# Shaping a nanobody against a DUF982 domain

The target is a DUF982 domain-containing protein from Bradyrhizobium, and the sequence used may be a single domain of it.

Target sequence: MMTKRFAIRSDEPITVDTLERCLDCLAILMDQSPQGGEVYLAIFERLESELATAKAKEDMMERARVRAARFMQEHSIKK

The site combines a largely hydrophobic helical surface, bordered by charged side chains, with a loop near the N-terminus. The binder is a 119-residue nanobody, numbered sequentially along its chain instead of by an antibody scheme.

Starting nanobody: QVQLVESGGGLVQPGGSLRLSCAASGSDDDTFLVGWYRQAPGEQRESVASMFLFGYTAYADSVKGRFTISRDNAKNTVALQMNSLKPEDTAVYYCHAFVRRGGRFESYWGQGTQVTVSS

Predicted starting complex, target first:
């Protein structure tokens, strides 16, 4: 089935992977812009902030998972 | 391939309004940005308004507060509402899409629509 869609997907999931792809895209667009891409700086800064937040959240969730697994193993808790 | 077709240009008096529309055709799974550029005679093409993933928008300083980019999901179009038009807004306006295809980024452009702001 051929879908003819205007191409912005504002509902795409916000993840580390998506944000990194978006930053790559915007960096390339800025580099190709004849006037240096300054119009896009506010978006670029916002995406960098969102990426840092997403990475910090992932790291925190992983640390919590490791602590839970260690506690369960050390106290012989079975699921 | 993405094909873009603009409409809505014309002649308007200073202080007037116009609404530009851009219809897209073709299959495109990885479009990151759609927007509007303009070019006046003897000048470089400049970004006017853009809509990026997650709904972020960007505007040239010269049009902030006067122009609004929006998307019409039902019609699969992107629009530029232009209010409080000034003679310096006179230009050919181009629809632009920035897409990812097979690991490369490509720009697609419409043919342009003339906007003239004059008495």

All structures and outcomes here come from computational prediction, and real binding may differ. Each round mutates the current lead, initially the starting nanobody, and is compared with it.

## CDR1 and CDR2 against the helices

Round 1 combines F32I in CDR1 with F52R in CDR2, and predicted affinity is far lower. In the starting nanobody, Phe32 rests against the target's Cys22 and Cys25, while Phe52 meets target Cys22, Leu26, Ile43 and Leu47. The variant has no reliable pose. Placing a charged arginine in that nonpolar patch is a plausible cause, but the two mutations cannot be separated. Both are dropped.

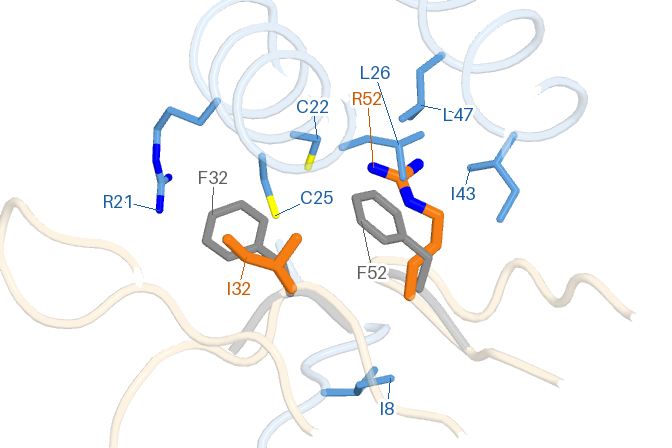
F52R and F32I overlaid on the earlier design's pose near target Cys22, Cys25, Leu26, Ile43 and Leu47, with old side chains gray, new ones orange and target residues blue. Only one of the repeated predictions is pictured each time, with dashes for its possible hydrogen bonds; the text counts only contacts that most of the models share.

In round 2, L33F in CDR1 leaves predicted binding essentially unchanged. Phenylalanine touches the same target residues as leucine, Leu29 and Tyr40, so either hydrophobic side chain appears to serve. The current lead keeps leucine.

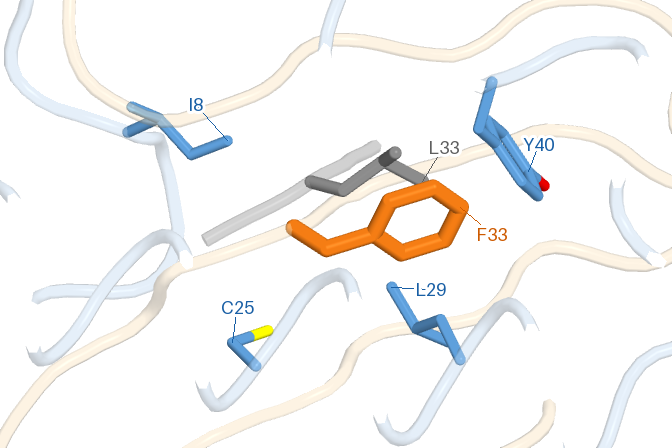
L33F beside target Leu29 and Tyr40.

Round 3 makes F52H alone, which is predicted to strengthen binding. Histidine retains the contacts with target Cys22, Ile43 and Leu47 but gives up Leu26. Nearby, the binder's Ser50, Phe54 and Tyr56 newly reach the target's Tyr40, Leu19 and Glu50, respectively, while a few contacts elsewhere are lost. The smaller, more polar ring may let CDR2 settle better against the helices. This variant becomes the current lead.

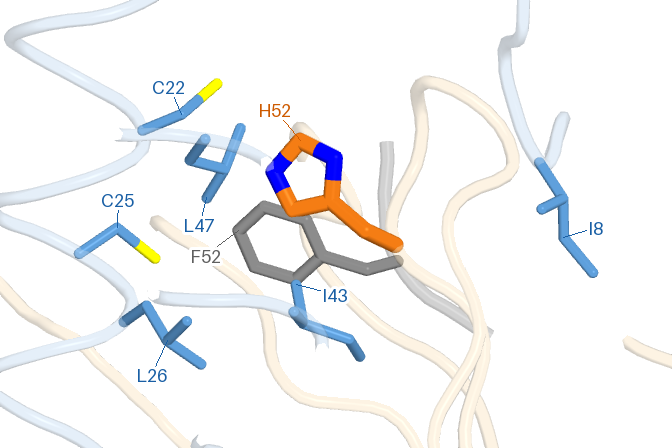
F52H among target Cys22, Leu26, Ile43 and Leu47.

## The N-terminal loop and the helical face

Round 4 pairs G26L in CDR1 with F105M in CDR3, with no appreciable change in predicted affinity. The binder's Gly26 only grazes target Phe6, whereas leucine lies against both Phe6 and Ala7. Methionine takes over the contacts of Phe105 with target Cys25 and Ile28. The extra contact along the loop brings no net benefit, and neither mutation is kept.

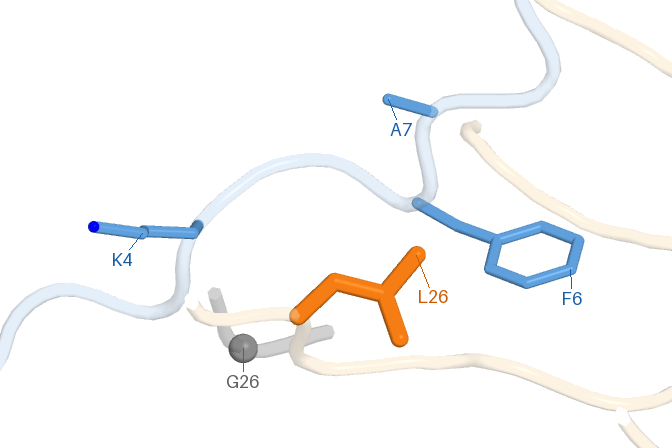
G26L near target Lys4, Phe6 and Ala7.

L53V, the CDR2 mutation of round 5, gives about the same predicted binding. Leucine touches target Glu12, while the shorter valine meets Ile8 and Arg9. A hydrogen bond from the binder's Asn73 to target Ser10 also disappears. These exchanges seem to balance, and Leu53 stays.

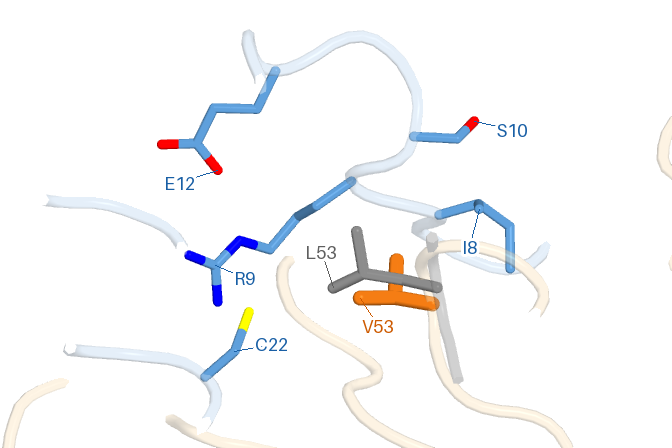
L53V alongside target Ile8, Arg9, Ser10 and Glu12.

Round 6 introduces T31I in CDR1 together with H52F, producing a poorer predicted binder. Isoleucine touches target Phe6 just as threonine does. Phenylalanine recovers target Leu26, but the contacts that binder residues 50, 54 and 56 gained in round 3 vanish. This mirror image suggests that the reversion is responsible, although T31I may contribute. The current lead stands.

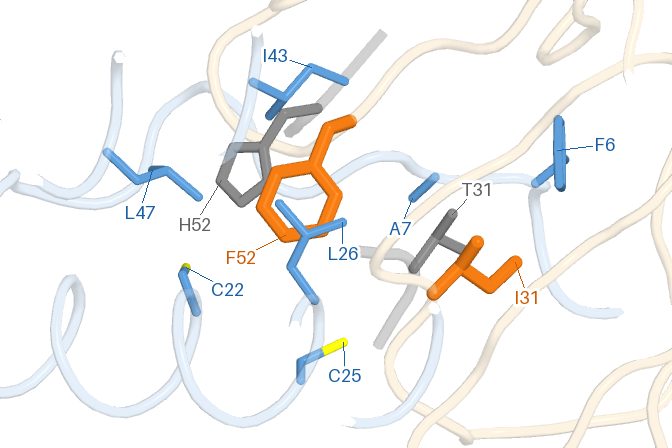
H52F and T31I with target Phe6, Ala7, Cys22, Leu26, Ile43 and Leu47.

With F105D in round 7, predicted affinity holds steady. The CDR3 phenylalanine lies against target Cys25 and Ile28, which aspartate hardly reaches. Since even a short, charged side chain is tolerated, this hydrophobic contact probably contributes little. The mutation is not adopted.

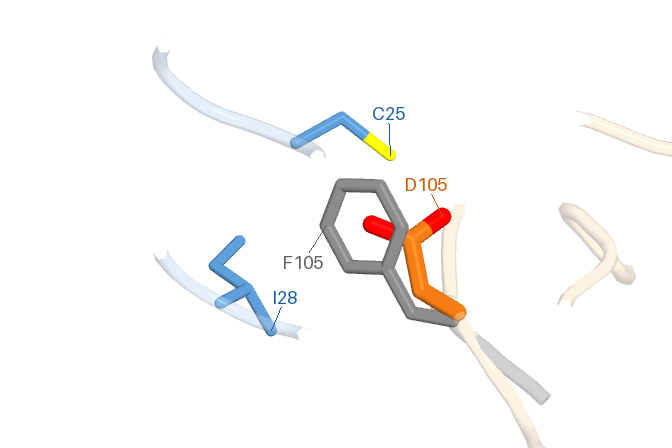
F105D opposite target Cys25 and Ile28.

Round 8 tries T31D with H52L, a pair predicted to weaken binding. Aspartate loses threonine's contact with target Phe6 and only brushes Ile8. Leucine touches target Leu26 and Ile43 but misses Cys22 and Leu47, and the binder's Ser50 and Tyr56 again lose target Tyr40 and Glu50. Hydrophobicity alone may not be enough at position 52, though the aspartate could share the blame. Both are discarded.

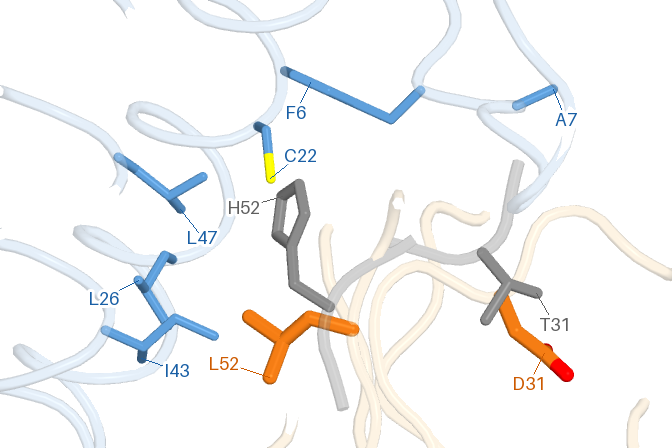
H52L and T31D with target Phe6, Cys22, Leu26, Ile43 and Leu47.

## The flanks of the CDR1 and CDR2 surface

In round 9, S50Y in CDR2 makes little difference to predicted binding. Serine touches target Tyr40, and the larger tyrosine adds Val39. The binder's Ser47 gains a hydrogen bond to the backbone of target Gly36, while its Asn73 loses the one to Ser10. There seems to be room for a ring but no reward for it, so serine remains.

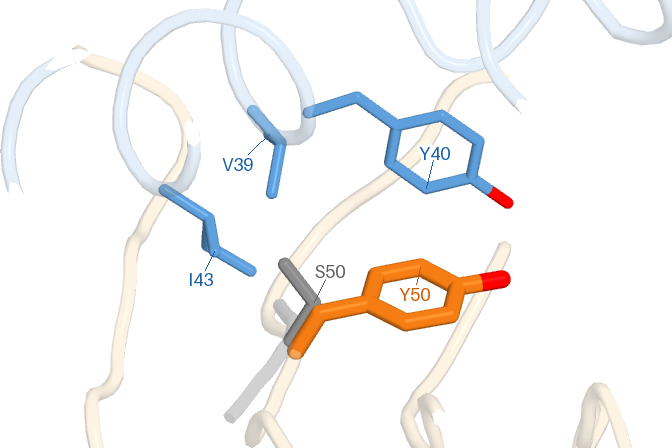
S50Y next to target Val39, Tyr40 and Ile43.

Round 10 reverses a CDR1 charge with D28K, and predicted affinity is similar. Aspartate makes only glancing contact with target Lys4, whereas lysine leans on Phe6. Tolerance of both charges suggests that this position makes no important electrostatic contribution. The current lead is unchanged.

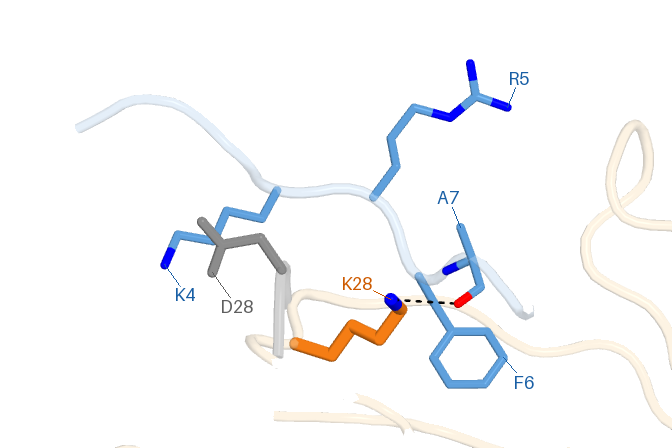
D28K near target Lys4, Arg5 and Phe6.

The round 11 variant, F32T with Y59H in CDR2, is a comparable predicted binder. Threonine keeps the contact with target Cys25 but loses Cys22. The binder's Tyr59 scarcely reaches target Val39, and histidine has no consistent partner. Neither mutation is kept, but position 32 apparently can do without an aromatic ring, which adds to the suspicion on F52R in round 1.

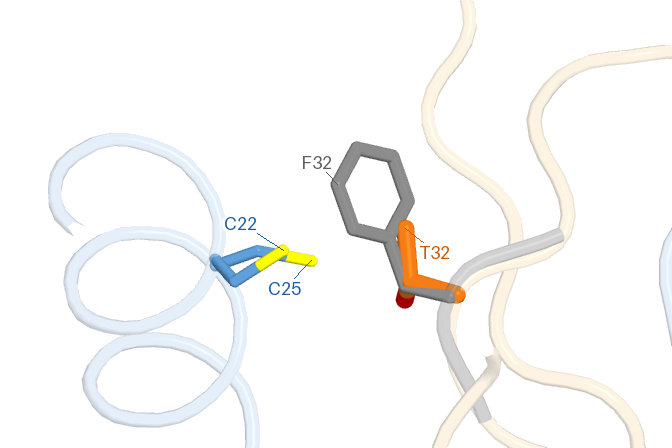
F32T beside target Cys22 and Cys25.

Round 12 combines D28E with Y56E in CDR2 and is predicted to weaken binding severely. No dependable pose emerges. In the current lead, Asp28 is peripheral, but Tyr56 spans target Ile43, Arg46, Leu47 and Glu50. Glutamate would remove that broad ring and could bring a negative charge near Glu50. Because position 28 tolerates even lysine, Y56E is the likelier cause, though it is not tested alone. Both are rejected.

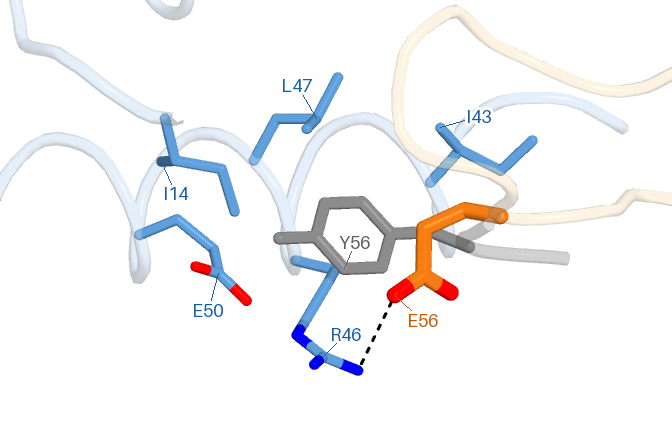
Y56E with target Ile43, Arg46, Leu47 and Glu50.

Round 13 changes CDR1 with D29N and L33K, yielding a much poorer predicted binder. Again the complex cannot be modelled with confidence. The binder's Asp29 only skims target Phe6, while its Leu33 nestles against target Leu29 and Tyr40. A lysine charge there would plausibly be costly where leucine and phenylalanine both fit, but an effect of D29N cannot be excluded. Neither is carried forward.

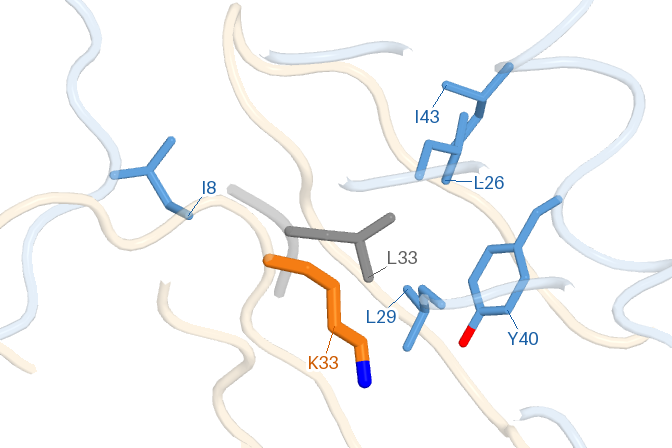
L33K among target Leu26, Leu29, Tyr40 and Ile43.

## The rim and the CDR2 tip

Round 14 brings together G26D and the CDR3 mutation S107H, and predicted affinity is higher. Like glycine, aspartate stays at the margin, lightly touching target Arg5 and Phe6. Ser107 has no stable partner, but histidine hydrogen-bonds to target Gln32. The framework's Arg71 also gains a hydrogen bond to the backbone of target Ile8, while Asn73 loses its bond to target Ser10. The new polar contacts may explain the gain, which belongs to the pair. Both mutations enter the current lead.

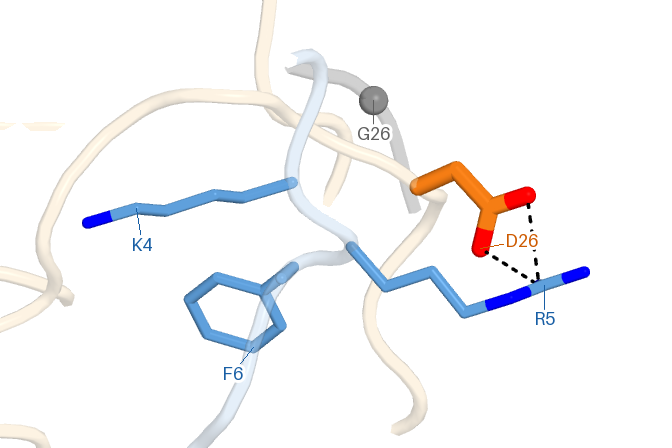
G26D near target Lys4, Arg5 and Phe6.

F54W in round 15 neither raises nor lowers predicted affinity appreciably. At the CDR2 tip, phenylalanine touches target Glu12, Ile14, Leu19 and Cys22. Tryptophan gives up Glu12 and adds Ser10, Thr18 and Leu47. However, the pose shifts, and the binder's Ala24, Thr31 and Val34 lose contacts with the target's N-terminal loop. The bulkier ring seems to trade one fit for another and is not retained.

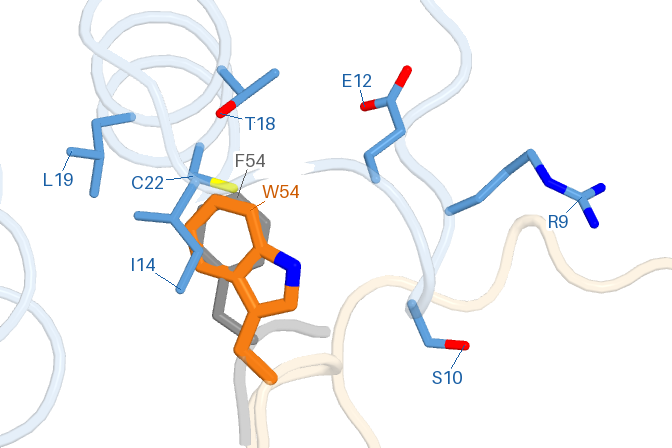
F54W with target Ser10, Glu12, Ile14, Thr18, Leu19 and Cys22.

Round 16 pairs F32R with F54L and gives a better predicted binder. Phe32 touches target Cys22, Cys25 and Leu26, of which arginine keeps only Cys25. Leucine holds on to target Ile14 and Cys22 but releases Glu12 and Leu19. The contacts shrink and do not explain the improvement, nor can either mutation be credited alone. Both are carried forward.

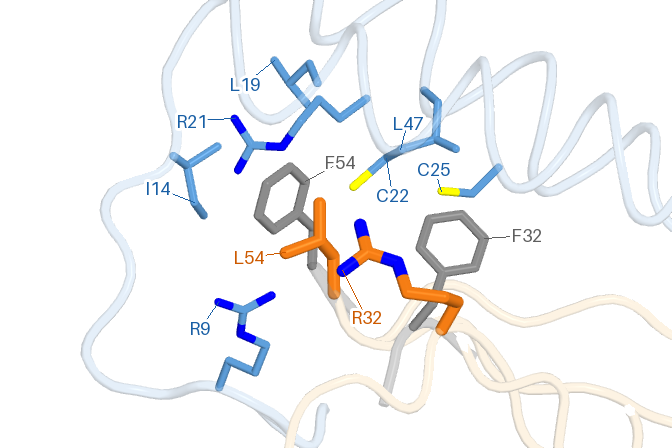
F54L and F32R with target Ile14, Leu19, Arg21, Cys22 and Cys25.

## The whole interface

The round 16 design is the best overall, carrying G26D, F32R, F52H, F54L and S107H. Its predicted affinity is far higher than that of the starting nanobody, although the modelled interface is only moderately confident.

Final nanobody: QVQLVESGGGLVQPGGSLRLSCAASDSDDDTRLVGWYRQAPGEQRESVASMHLLGYTAYADSVKGRFTISRDNAKNTVALQMNSLKPEDTAVYYCHAFVRRGGRFEHYWGQGTQVTVSS

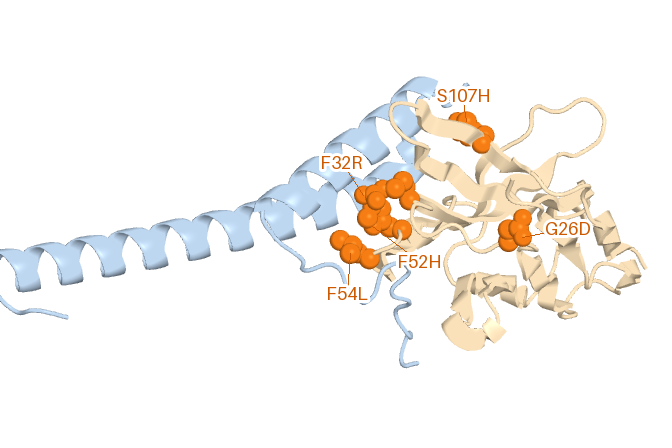
The final complex, with the target pale blue, the binder pale orange and side chains that differ from the start shown as orange spheres.

The predictions favor a binder anchored on the helices through positions 33, 52 and 56. Position 33 suits a hydrophobic side chain, leucine or phenylalanine, against target Leu29 and Tyr40. Position 52 does best with histidine against target Cys22, Ile43 and Leu47, the only gain traced to a single mutation. Position 56 appears to need its broad tyrosine ring across target Ile43, Arg46, Leu47 and Glu50.

Around this core, the predictions favor Arg32 together with Leu54, and Asp26 together with His107, the histidine hydrogen-bonding to target Gln32. The binder's Tyr37 and Gln44 add modelled hydrogen bonds to target Tyr40 and Gln35, but neither is varied. Binder positions 28, 50, 53 and 105 tolerate the changes tried, and simply adding bulk or contacts offers no predicted advantage. Charged side chains at positions 33, 52 and 56 are best avoided: each comes with a large predicted loss, though always alongside a second mutation.